How can a small protein grip a site that mixes backbone hydrogen-bonding groups, greasy side chains and charges? That was the problem posed by a largely β-strand surface on the iron-only hydrogenase system regulator from an Armatimonadota bacterium. All structures and outcomes here were computed, and none came from an assay.

Target, possibly a single domain: MGKRIVVGVHVKKREQEAPRIQQILTEFGTNIRTRLGLHPTEGEHATTGLILLEMVGPESRIEEMENKLRLIEGVTVNRMEFET

Starting 94-residue minibinder: GSSGEVTYELIAKKADKPDTVNVTLYRIEGGKETKLLEKEYNIKKSKPESPLDRIALRLATAFYPFIKAGYLVDFQAKKLDEESVDRAAMLALN

In silico complex, binder last:
């Protein structure tokens, strides 16, 4: 309450890592209000993916999800926080 | 995802005709996907004929700049309504 957290997840090898990423996102499903994938389908970046996640719940759970995602090779995780 | 919880997924991508978008809508429960809609929309000419058309067309219109640029848009939310689409559009702007 009073803070909005958005997590950005960039994936270099979208098809290869999708199952591992989905498993983590499913584990934290109660903490994800909105999920948006923006995936280039052609060109030099067609293997990549960008996932934006609107998070809810305890910040410690959000940090746990972020840390699990960072363990995956080729995955970058950044956070935006907004005071409301 | 979770047991007993429903998630809706809309997948929007470029169609073959100009100004058109293919939208597929799934209802996901317990890992099972049920296709509720698969339809092509012209973002300039199509008019919604159902509540599902309204949501799908809103998504296609809101994300058309990305879709035209060659992105597949994969939107998931627990409520299928215009507010959920608007929140996703705000995420893309930030």

In the starting model, binder residues 70 to 76 paired backbone to backbone with the target's Arg35 to Thr41, and two binder helices added side-chain contacts.

## Step 1: L72K+Q76E+D81N

The binder's Leu72 and Gln76 lay against the target's His39 and Arg35, respectively, while loop residue Asp81 had no lasting contact. In silico, the substitutions lowered affinity sharply. Glu76 formed a salt bridge with Arg35, but Lys72 kept only its backbone bond to His39. The lost packing may have outweighed the new charge pair.

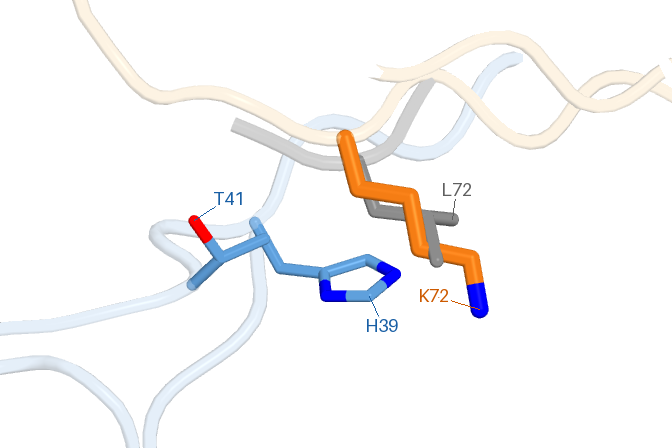
L72K beside the target's His39 and Thr41, with the old side chain gray, the new one orange and target residues blue. Here and below, any dashes link polar atoms that lie close in one sampled model; a bond that most other predictions lack is treated as absent in the text.

## Step 2: N94I

Asn94, the binder's terminal residue, had no steady partner. Predicted affinity improved with N94I, making this the running best. Ile94 settled against the target's Met80 and Phe82, probably covering a hydrophobic patch that suited the polar amide poorly.

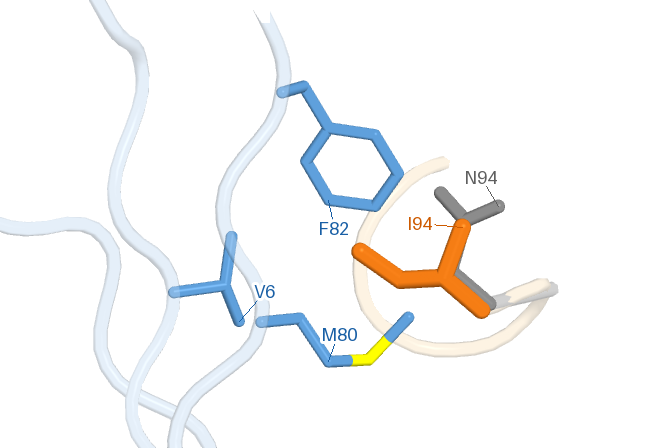
N94I near the target's Val6, Met80 and Phe82.

## Step 3: D74E+R87E+I94N

Besides reverting Ile94, this step changed the binder's Asp74, backbone-bonded to target Gly37, and Arg87, which sat against target Arg33 and paired with target Glu54. Judged against the running best, the modelled hold was looser. Glu74 and Glu87 gained salt bridges to the target's Arg35 and Arg4, but Glu87 now faced the like-charged Glu54, and position 94 lost its packing. Either cost could have contributed.

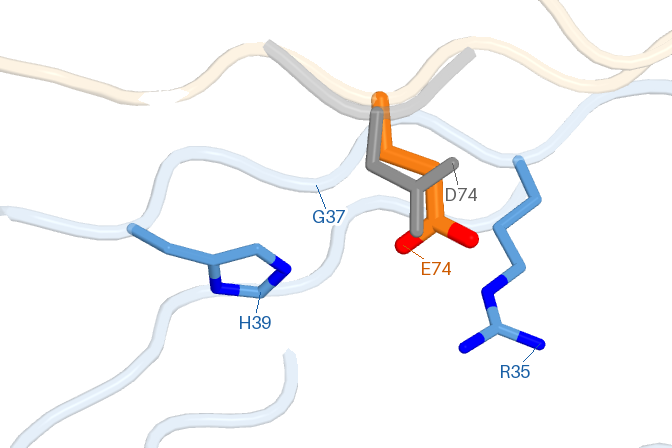
D74E with the target's Arg35, Gly37 and His39.

## Step 4: D74E

Here Asp74, on the binder's strand opposite target Gly37, changed alone. In this binder, D74E reduced predicted binding. Glu74 kept the backbone bond and added a hydrogen bond to target His39, so the contacts did not explain the loss.

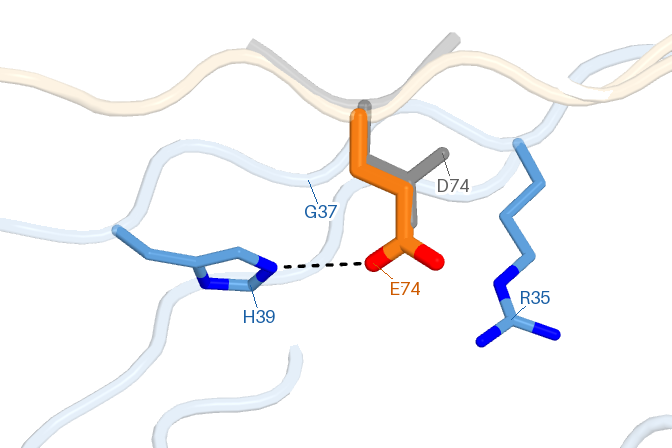
D74E alone, near the target's Arg35, Gly37 and His39.

## Step 5: Q76S

The binder's Gln76 met target Arg35 through both backbone pairing and packing. Q76S was computed to be unfavorable for binding. Serine retained both kinds of contact, although its short side chain may have covered less of the arginine.

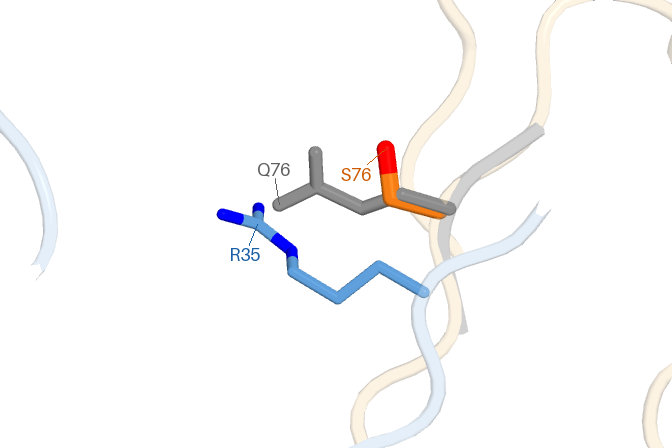
Q76S beside the target's Arg35.

## Step 6: F63M+G70N+Q76Y

The binder's helical Phe63 touched target Leu36 and Leu38, its loop residue Gly70 bonded to target Thr41, and Gln76 still rested on Arg35. In silico, the trio raised affinity, and it joined N94I in the running best.

Asn70 kept the Thr41 bonds and added a hydrogen bond and packing with target Glu42. Tyr76 lay against Arg35, plausibly offering the cation an aromatic face, while Met63 retained only Leu36. No single substitution could be given the credit.

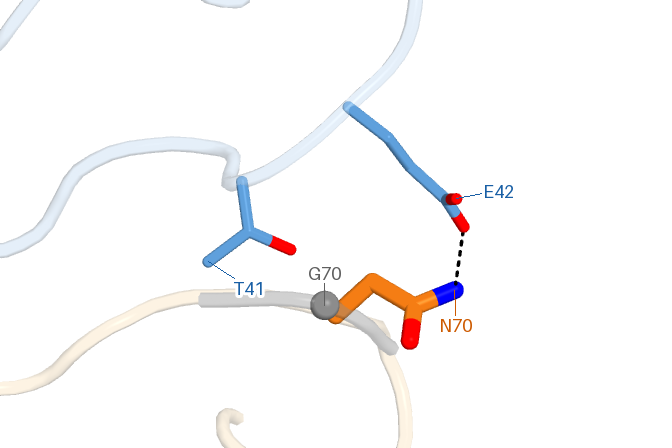
G70N with the target's Thr41 and Glu42.

## Step 7: F66A+K78L+I94P

The binder's Phe66 covered target Leu38, Lys78 bonded to the target backbone at Gly29 and Ile32, and Ile94 occupied the Met80 and Phe82 patch. With all three replaced, predicted affinity worsened. None of the new residues held a steady contact, and the binder's Met63 and Val73 lost their packing too. Reduced hydrophobic burial was a likely cause.

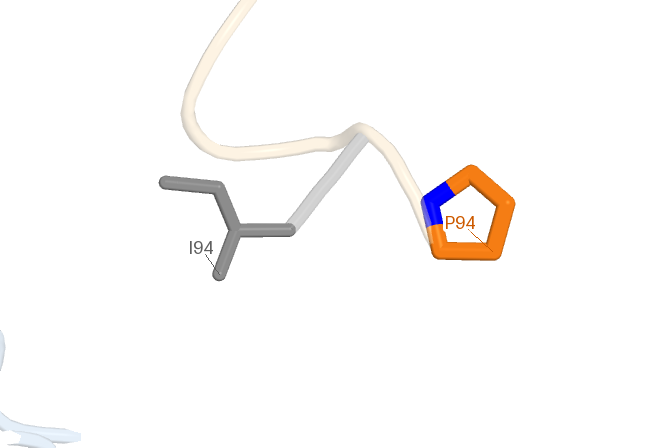
I94P, with the old binder laid onto the new pose and no target residue close enough to draw.

## Step 8: L91F

Leu91, on the binder's second helix, nestled among the target's Val6, Thr34, Leu52 and Glu54. Compared with the running best, the L91F variant had a looser predicted grip. Phe91 kept Thr34 and Leu52 and reached target Leu36, but gave up Val6 and Glu54, suggesting that a flat ring fitted less well than branched leucine.

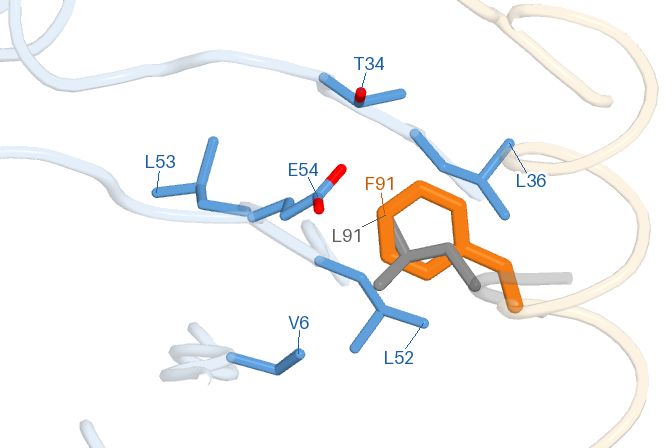
L91F among the target's Val6, Thr34, Leu36, Leu52, Leu53 and Glu54.

## Step 9: L72Q

The binder's Leu72 paired with the backbone of target His39 and leaned on that residue. L72Q left predicted binding about the same and was not kept. Glutamine preserved both contacts, so the position apparently did not require a hydrophobic side chain.

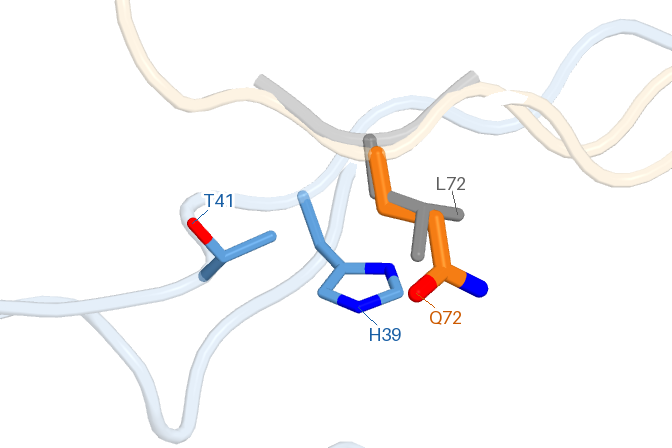
L72Q near the target's His39 and Thr41.

## Step 10: A92D

Ala92, on the binder's second helix, only grazed the target's Leu36 and Leu52. A92D was strongly unfavorable for modelled binding. Asp92 found no stable partner, and the binder's Met63, Asn70 and Leu91 each lost some packing. A carboxylate beside leucines probably shed water without compensation, disturbing the wider interface.

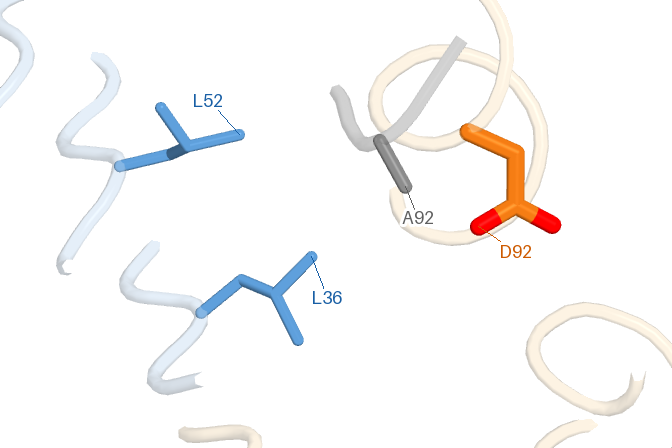
A92D beside the target's Leu36 and Leu52.

## Step 11: L72N+V73Y+K78T

The binder's Leu72 and Val73 rested on target His39 and Leu38, while Lys78 reached the target backbone. In silico, affinity fell steeply. Asn72 added contact with target Thr41 and Tyr73 with target Leu36, whereas Thr78 lost the lysine's hydrogen bonds. Tyrosine may have crowded the paired strands, but its effect was not isolated.

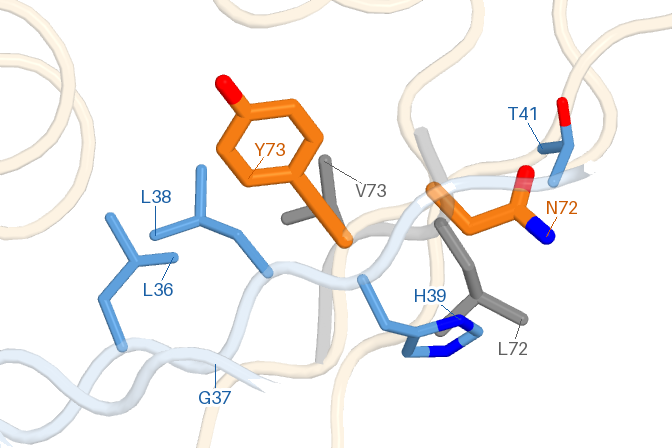
L72N and V73Y along the target's Leu36 to His39 and Thr41.

## Step 12: L72F

The binder's Leu72, next to target His39, was swapped for an aromatic residue. Predicted affinity worsened greatly. Phe72 kept both His39 contacts, but the binder's Met63 and Asp74 stopped packing against target Leu36 and Gly37. Perhaps accommodating the rigid ring shifted the binder in a way that flexible glutamine had not.

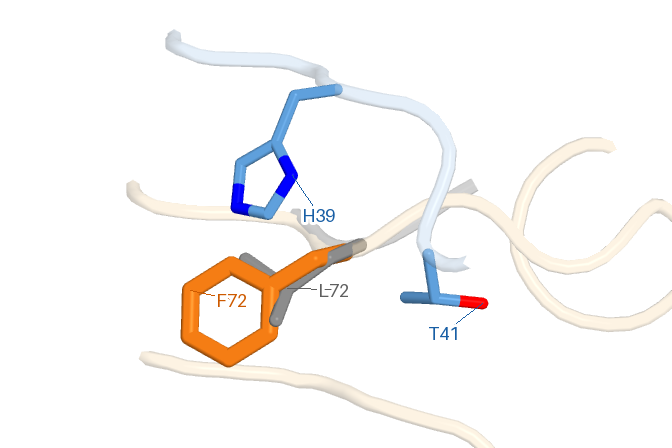
L72F next to the target's His39 and Thr41.

## Step 13: D74L

The binder's Asp74 now lay snugly against target Gly37 as well as bonding to its backbone. Relative to the running best, D74L loosened the computed hold. Leu74 kept the backbone bond but packed against target His39 instead. Since glutamate had also fared worse, a compact side chain seemed to suit this spot.

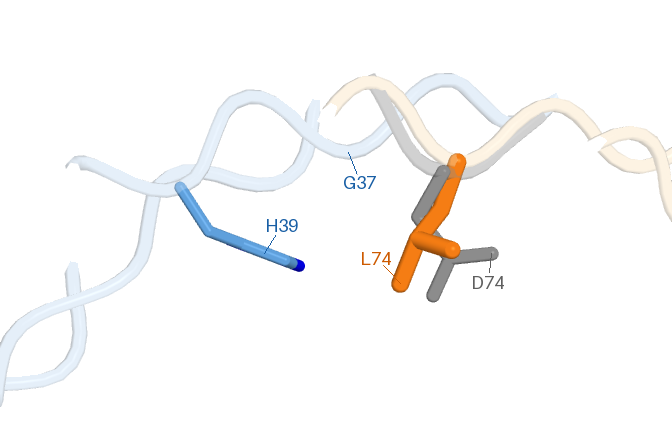
D74L with the target's Gly37 and His39.

## Step 14: K78N

From a binder loop, Lys78 donated hydrogen bonds to the backbone of target Gly29 and Ile32. In this binder, K78N did not appreciably alter predicted binding, and lysine stayed. Asn78 made no persistent contact, which suggested that those bonds were worth little, possibly because water could replace them.

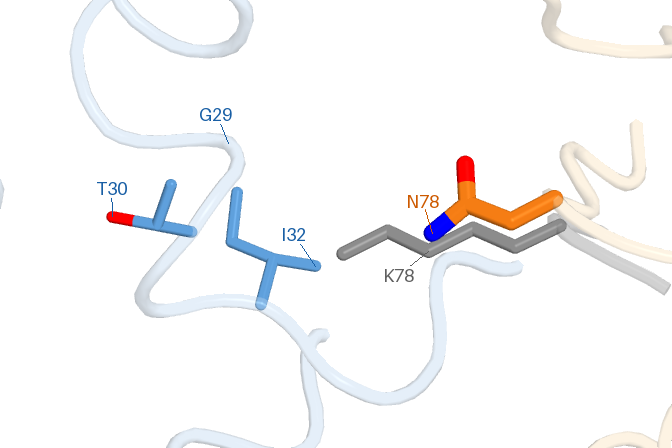
K78N near the target's Gly29, Thr30 and Ile32.

## Step 15: L72K+D74E+Y76E

The binder's Leu72, Asp74 and Tyr76 faced target His39, Gly37 and Arg35, respectively. The combination was predicted to be unfavorable for binding. Glu76 formed a salt bridge with Arg35 and Glu74 hydrogen-bonded to His39, but Lys72 lost its packing and approached target Arg14. That repulsion may have added to the cost already seen for D74E alone.

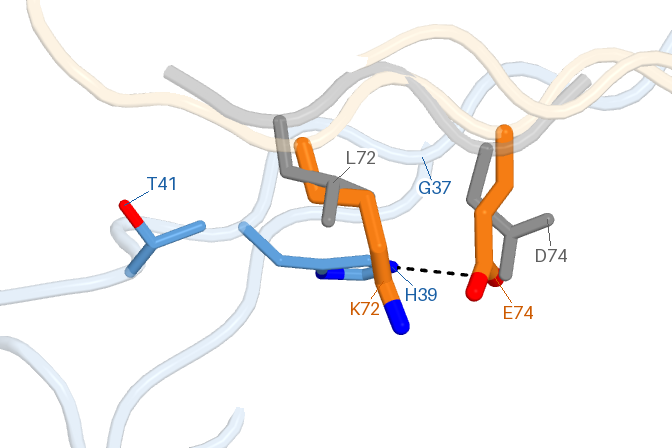
L72K and D74E opposite the target's Gly37, His39 and Thr41.

## Step 16: L72A+V73K+F75W

The binder's Leu72 and Val73 contacted target His39 and Leu38, while Phe75 merely brushed target Thr34 to Leu36. In silico, these substitutions lowered affinity drastically. The binder could not be placed reliably, so no new contacts could be read. Putting lysine against the hydrophobic Leu38 was one plausible cause.

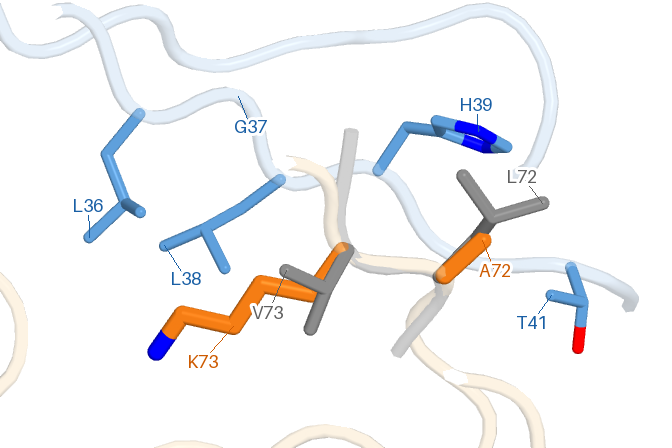
L72A and V73K with the target's Leu36 to His39 and Thr41.

## What the predictions favored

The best design came from step 6 and carried F63M+G70N+Q76Y+N94I. Its predicted binding was far better than the starting design's, and its interface was modelled with confidence.

Final sequence: GSSGEVTYELIAKKADKPDTVNVTLYRIEGGKETKLLEKEYNIKKSKPESPLDRIALRLATAMYPFIKANYLVDFYAKKLDEESVDRAAMLALI

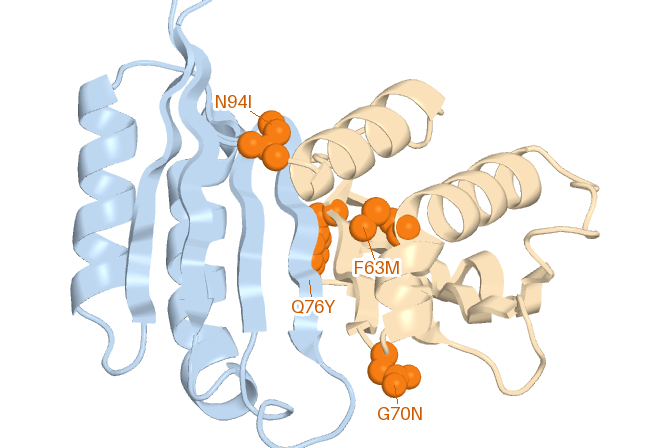
The final complex, with the target pale blue, the binder pale orange and side chains that differ from the start as orange spheres.

The predictions favored a binder whose positions 70, 72, 74 and 76 paired with the target backbone. Along that row they accepted leucine or glutamine at 72 and preferred aspartate at 74. Asn70 by target Glu42 and Tyr76 on target Arg35 were supported only as a package with Met63.

Around the strand, they favored hydrophobic cover: the binder's Met63 on target Leu36, its Phe66, Tyr71 and Val73 on target Leu38, and its Leu91 by target Val6 and Leu52. The clearest single gain was Ile94 against target Met80 and Phe82, whereas the hydrogen bonds from Lys78 appeared dispensable.

The changes to avoid were a negative charge at 92, phenylalanine at 72 or 91, serine at 76, larger side chains at 74 and, less certainly, bulk or charge at 73. New salt bridges were no guarantee of progress, since every variant that gained one also lost packing and was predicted to bind less well.